The binder covers a patch of a type II toxin-antitoxin system PemK/MazF family toxin from Actinomycetes, made up of several strands, short helical stretches and the neighbouring loops. It is an antibody Fv, and its variants were ranked round by round against the current lead. All structures and effects described here came from computation, and none was measured experimentally.

Target sequence: MRRGELWLYHPHGSSPPRTVVLISSDGINESPRPWLIAAELLEQDPQDILAVPLGSLGWVHAGNIGRIYRGWLAERVDEADAETMDRLDTALRAAMDL

Starting Fv: VH: EVQLVQSGAEVKKPGASVKVSCKASGYTLTDHNMHWVRQAPGQGLEWIGGIDPKYGIPFYRRKFQGRVTMTADTSTSTVYMELSSLRSEDTAVYYCARQEYKRLLLGYWGQGTLVTVSS VL: DVQVTQSPSSLSASVGDRVTITCRSSESKTFLGDINVLSWYLHKPGKAPQLLIYEASNRASGVPDRFSGSGSGTDFTLTISSLQPEDFATYYCQQADIDSATFGQGTKVEIK

Folding the sequences together gives this model.
Amino acid sequence: MRRGELWLYHPHGSSPPRTVVLISSDGINESPRPWLIAAELLEQDPQDILAVPLGSLGWVHAGNIGRIYRGWLAERVDEADAETMDRLDTALRAAMDL
Amino acid sequence: EVQLVQSGAEVKKPGASVKVSCKASGYTLTDHNMHWVRQAPGQGLEWIGGIDPKYGIPFYRRKFQGRVTMTADTSTSTVYMELSSLRSEDTAVYYCARQEYKRLLLGYWGQGTLVTVSS
Amino acid sequence: DVQVTQSPSSLSASVGDRVTITCRSSESKTFLGDINVLSWYLHKPGKAPQLLIYEASNRASGVPDRFSGSGSGTDFTLTISSLQPEDFATYYCQQADIDSATFGQGTKVEIK
């Protein structure tokens, strides 16, 4: 699992599956931790300065991030390119005043 | 072969402290969190807390916050749990248990350490 | 605080019986759904606990097919399809989050 990958995320039995973009560092992603940090892939443009398009796949809002359980990552479905991740990094830094 | 071997039984007086060790072999200690679970006589299993041994970062059940300290020594592949201000209700068998890699489950358990707190 | 309740607290059964144990867990509000992961453990006196089922329905390595787990949300079930002599023990469900865990009070399965 690497930063920028898109995965189907399906908590056992209680929620419809969602698509997430992995945003935690590869140091965290390759660690023994049972969690990652991810952003939800949105189907509609949130029309916000912190929103980043992921080509035709959808949108990510840099303020809509959180910790997820690795065990519910079902299937890798795509990967964001470096340019897209650069834009997301910029939005994440702006959201956190970094 | 994964093994967790705990220190031997202890008898303590109220107000004392106890430090139980859990020596891990057959894997790299820093690849897995270690948890501590106890069972008092006639009671069910009770989770105490755990530690991320790579960074030495513990996480404790609120009930034990302030009385428990968990540490890891990566050079000896050993995790420790120290419980202070012992009371009679702390009499229990104490288990270490290894969290499986990248999962929230306890697949390997130590043999248990009986701690008896008596006047 | 997380609450995990098992039912029944004890039961008597014969070899060959179908046994069902239930666990009601707490919901937690987290990003993108409930992280609370439900597992089942077997515990015999003088032995270490043994993992049976993880993530509600997955059998741990070496666990016989007669053990099955099901459920979602807050309601979970452990089923033993045909009880064997070695299955008389106390069973615990466990709800885990990233940095916490809670065991149910246990269900003692006794020979009838």

Binder residues are marked HC (heavy chain) or LC (light chain), and unmarked residues belong to the target. Numbering is sequential along each chain and follows no antibody scheme.

At the start, CDR-H3 lay against P32, P34 and the stretch from Y69 to G71. CDR-L1 covered the strand leading into Y69, while CDR-L2 reached H12 and Y69, and CDR-L3 met W35 and R67.

Round 1 combined HC D52M with LC E55M, and predicted binding was weaker. HC D52 had no lasting contact, whereas LC E55 packed against Y69 and hydrogen-bonded to it. Methionine would probably forfeit that bond, but the variant could not be placed reliably, and neither substitution was tested alone.

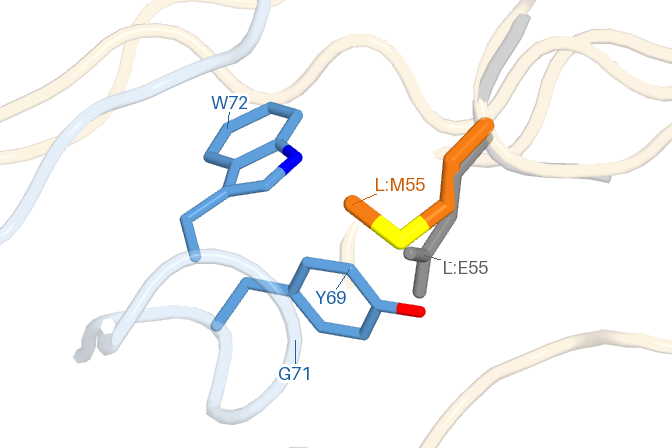
LC E55M, overlaid on the earlier pose near Y69, G71 and W72, with the old side chain gray, the new one orange and target residues blue. Dashes in these pictures mark polar contacts in a single prediction; the text goes by what most predictions agree on, which may be fewer bonds.

In round 2, HC K102R raised predicted affinity and became the current lead. The CDR-H3 lysine had rested against P32 and R70, with a main-chain hydrogen bond to P32. Arginine kept all this and added hydrogen bonds to the backbone of E30 and S31. Its guanidinium group likely suits the carbonyls exposed at the end of this helix.

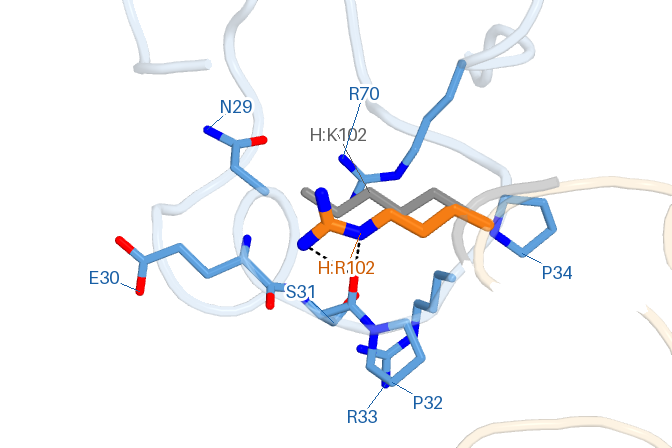
HC K102R beside N29 to P34 and R70.

Round 3 paired HC R103I with LC F31E and left predicted affinity about the same, so neither was kept. Isoleucine packed against Y69, which the arginine had only grazed. LC F31 had covered A39, N64, I65, G66 and I68, while glutamate merely brushed R18. New light-chain contacts with R18, G71 and H12 may have offset that loss.

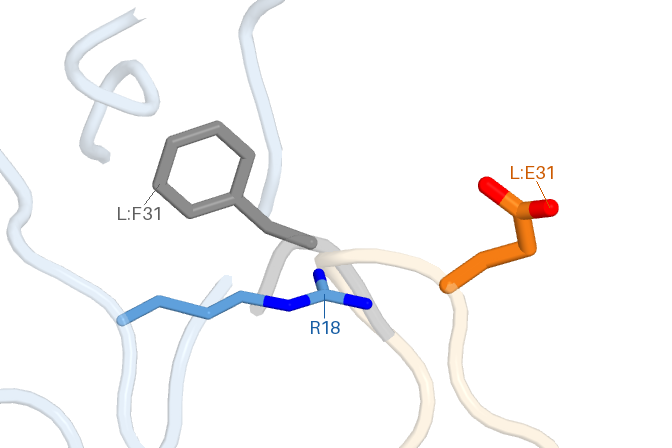
LC F31E near R18, with the old binder overlaid on the new pose.

With HC R102F in round 4, the Fv was predicted to bind worse. The ring lay against R70 and G71, but the hydrogen bonds to E30, S31 and P32 were gone. Extra packing by HC Y55 on R33 and HC Y101 on S31 apparently did not replace them.

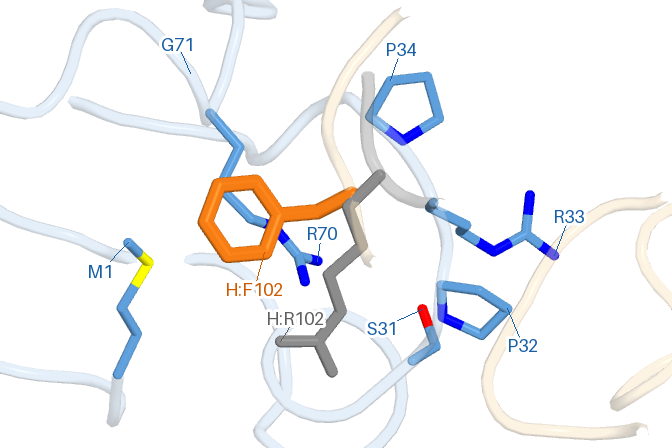
HC R102F among S31 to P34, R70 and G71.

Round 5 introduced LC L32N and LC I98W, and predicted affinity was far lower. LC L32 had contacted Y9 and E40, and LC I98 in CDR-L3 had sat against W35 and R67. No dependable pose emerged, so lost hydrophobic packing and crowding by tryptophan were only possible causes.

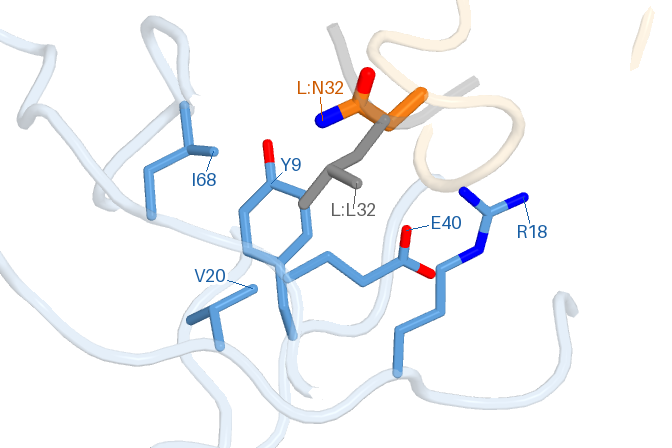
LC L32N overlaid on the earlier pose, with Y9, R18, V20, E40 and I68.

The round 6 variant, LC N36S with LC I98P, was predicted to bind far more weakly. LC N36 had only skimmed W72. Proline could have bent CDR-L3 away from W35 and R67, but the model gave no trustworthy placement to confirm this.

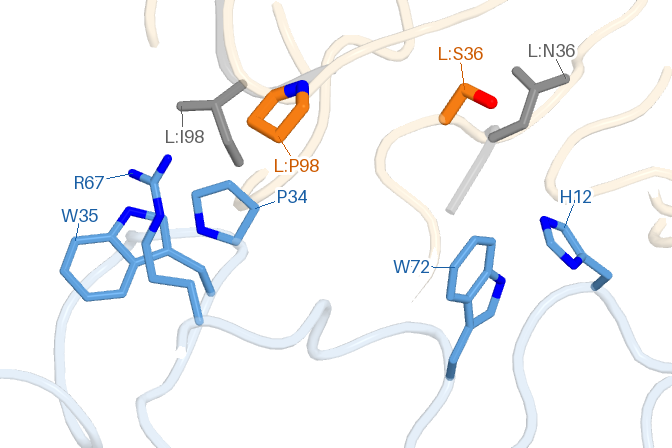
LC I98P and LC N36S overlaid on the earlier pose, with H12, P34, W35, R67 and W72.

LC N36D, alone in round 7, lowered predicted affinity. The faint contact with W72 disappeared, and aspartate found no stable partner. So small a change in contacts did not readily explain the result.

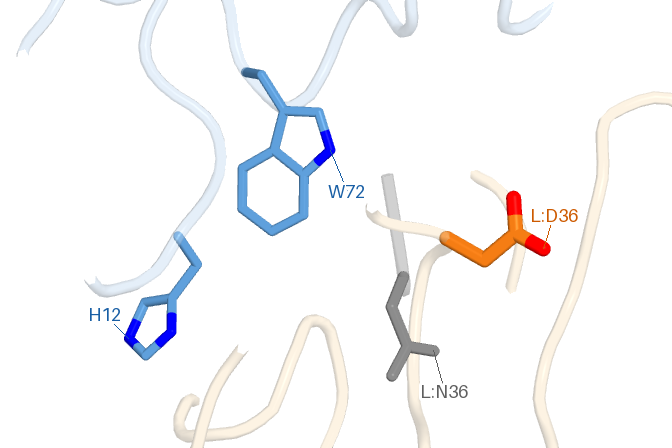
LC N36D near H12 and W72.

Round 8 brought LC T30W together with LC F31E; the pair was predicted to bind more tightly and was carried forward. Where threonine had made no lasting contact, tryptophan lay against P11, S14 and R18, with a backbone hydrogen bond to R18. Glutamate again gave up the phenylalanine's packing, but LC L32 left Y9 and picked up A39 and I65. CDR-L1 seemed to have redistributed its contacts, though the tryptophan's own share was not isolated.

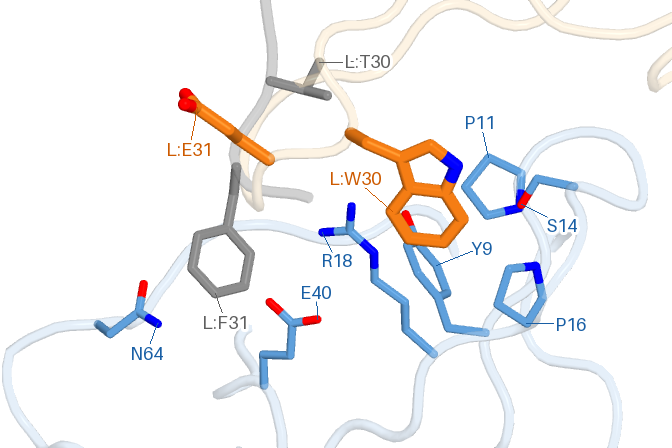
LC T30W and LC F31E with Y9, P11, S14, R18, E40 and N64.

For HC R103Q plus LC V37W in round 9, predicted binding was much weaker. HC R103 had touched G71, and LC V37 had nestled against Y69 and W72. Tryptophan may be too large beside those rings, although the variant had no reliable pose and the glutamine could also have contributed.

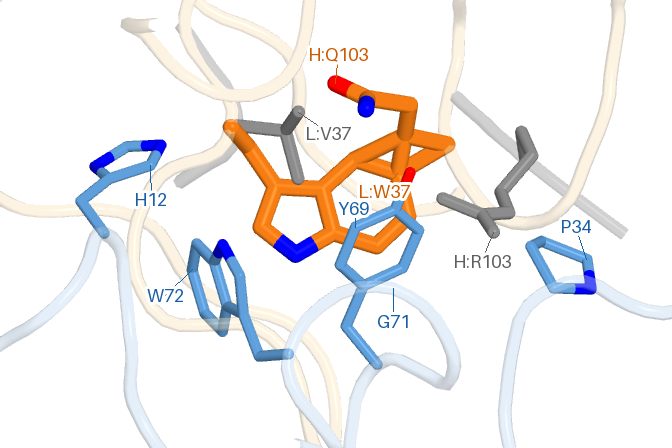
LC V37W and HC R103Q overlaid on the earlier pose, with H12, P34, Y69, G71 and W72.

Round 10 tested HC R102N, which was predicted to bind worse. Asparagine preserved the main-chain bond to P32 and the packing against P32 and R70, but lost the bonds to E30 and S31. It can donate hydrogen bonds, yet was probably too short to reach those carbonyls.

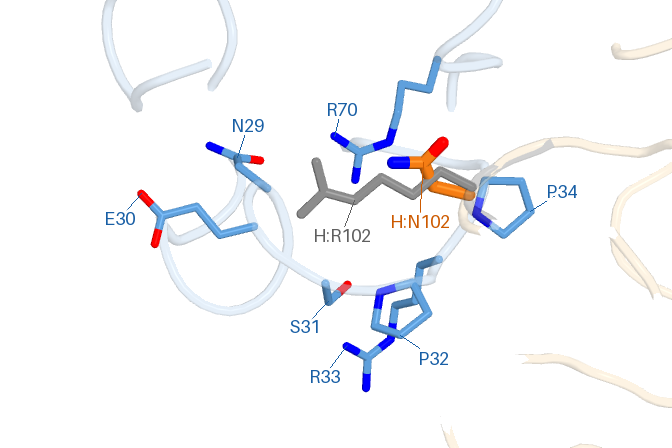
HC R102N beside N29 to P34 and R70.

In round 11, HC R102K and LC I98L together gave lower predicted affinity. Leucine met W35 and R67 just as isoleucine had, while lysine lost the bonds to E30 and S31. This agreed with round 2, suggesting that positive charge alone does not replace arginine.

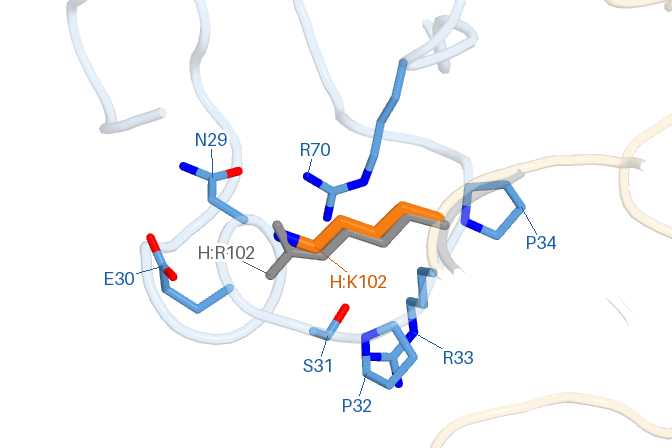
HC R102K beside N29 to P34 and R70.

Round 12 combined HC L105Y with LC L32F, and stronger predicted binding made this the current lead. HC 105 only grazed Y69 before and after. LC F32 kept the leucine's contacts with A39, E40, I65 and G66 and extended to V20 and I68. Fuller coverage of this largely hydrophobic strand surface plausibly outweighed the loss of backbone hydrogen bonds from LC W30 to R18 and LC G33 to R67, though the substitutions were not separated.

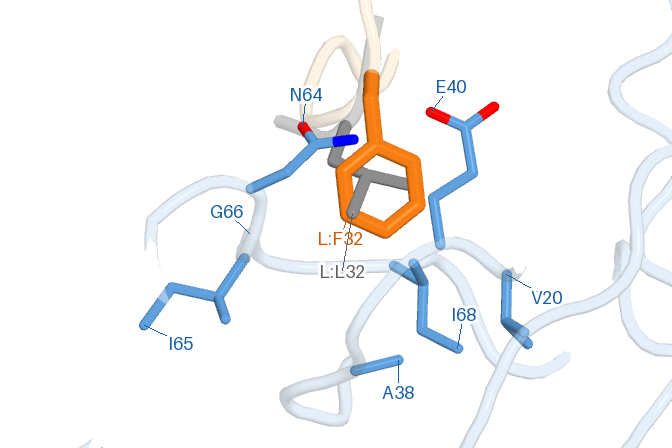
LC L32F with V20, A38, E40, N64 to G66 and I68.

Predicted binding after HC Y105F and LC N36I, in round 13, was essentially unchanged, and the current lead stayed. HC 105 remained at the fringe of Y69. LC I36 replaced faint contacts with H12 and W72 with a backbone hydrogen bond to H12, to no evident net benefit.

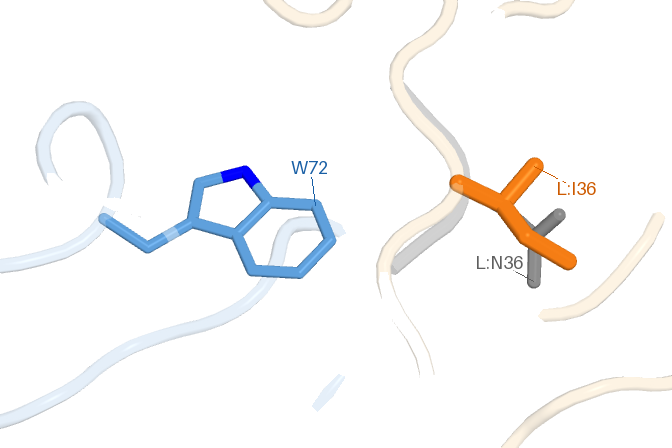
LC N36I near W72.

Round 14 made LC F32L and LC V37A, and the variant was predicted to bind more weakly. Leucine held I65, G66 and I68 but lost V20, A39 and E40, while alanine held Y69 but lost W72. The backbone bond from LC L38 to H12 also went. Both smaller side chains probably left useful surface uncovered.

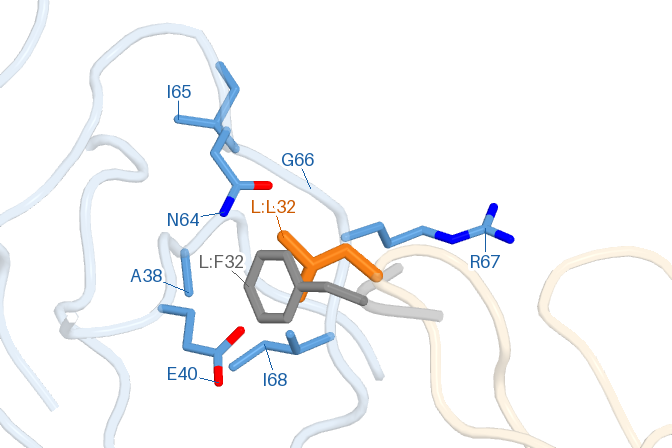
LC F32L with A38, E40 and N64 to I68.

With HC R102F and LC I35V in round 15, predicted affinity was much lower. Phenylalanine lay against S31, P32 and R70 without the arginine's hydrogen bonds, which in the current lead also reached N29. LC I35 had spanned R67, I68 and Y69, whereas valine reached only Y69. The LC L38 bond to H12 was lost too, and these losses may have added up.

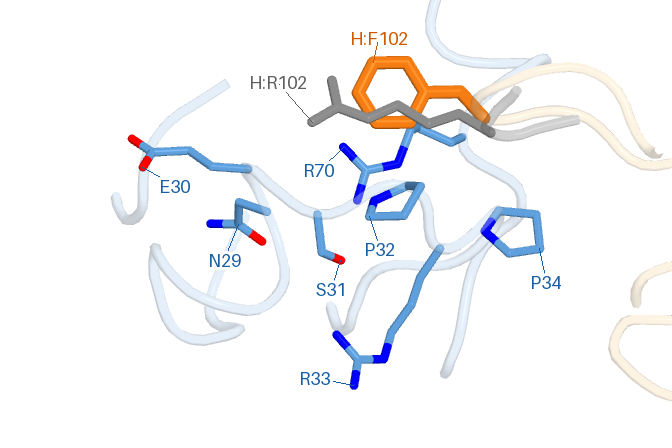
HC R102F beside N29 to P34 and R70.

Round 16 paired HC R102E with LC I35F, and the Fv was predicted to bind far worse. Glutamate formed a salt bridge with R70, and phenylalanine added target W35 to the isoleucine's contacts. A carboxylate, however, cannot donate hydrogen bonds to the backbone of N29, E30 and S31, and the ring may have fitted poorly. Their separate shares remained unknown.

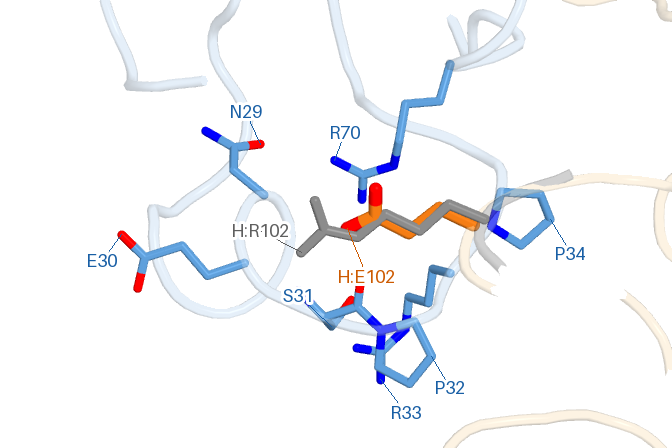
HC R102E beside N29 to P34 and R70.

LC I35W on its own, in round 17, made predicted binding far weaker. The indole retained R67, I68 and Y69 and also reached target W35 and W72. Meanwhile LC L38 lost its bond to H12 and LC I98 lost R67, suggesting that the added bulk displaced other parts of the light chain.

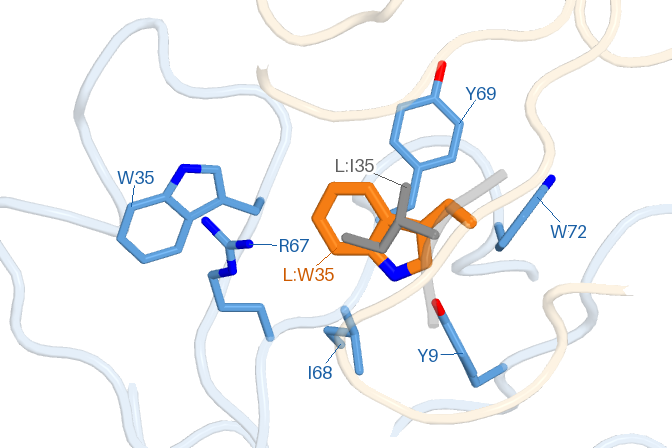
LC I35W among target Y9, W35, R67 to Y69 and W72.

The best design overall was the round 12 lead, carrying HC K102R, HC L105Y, LC T30W, LC F31E and LC L32F. It was predicted to bind far better than the start, with moderate confidence in the modelled interface.

Final Fv: VH: EVQLVQSGAEVKKPGASVKVSCKASGYTLTDHNMHWVRQAPGQGLEWIGGIDPKYGIPFYRRKFQGRVTMTADTSTSTVYMELSSLRSEDTAVYYCARQEYRRLYLGYWGQGTLVTVSS VL: DVQVTQSPSSLSASVGDRVTITCRSSESKWEFGDINVLSWYLHKPGKAPQLLIYEASNRASGVPDRFSGSGSGTDFTLTISSLQPEDFATYYCQQADIDSATFGQGTKVEIK

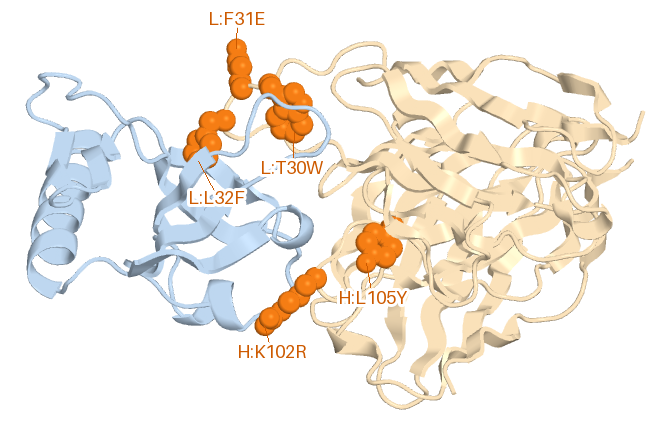
The whole final complex, with the target pale blue, the binder pale orange and side chains that differ from the start as orange spheres.

Against this target, the predictions favored arginine at HC 102, where it could hydrogen-bond to the backbone of N29 to S31 despite the like charge of R70 nearby. They favored a CDR-L1 with phenylalanine at LC 32 over V20, A39, I65 and I68, and tryptophan at LC 30 by P11, although each arrived with another substitution. The best design also kept medium-sized aliphatic residues: LC I35 along R67 to Y69, LC V37 against Y69 and W72, HC L104 against P34 and Y69, and LC I98 against W35 and R67. LC E55 supplied a hydrogen bond to Y69.

The predictions disfavored every replacement tried for HC R102, tryptophan at LC 35 and aspartate at LC 36. Paired substitutions also argued, less directly, against a smaller or polar residue at LC 32, resizing LC I35 or LC V37, and replacing LC E55 or LC I98.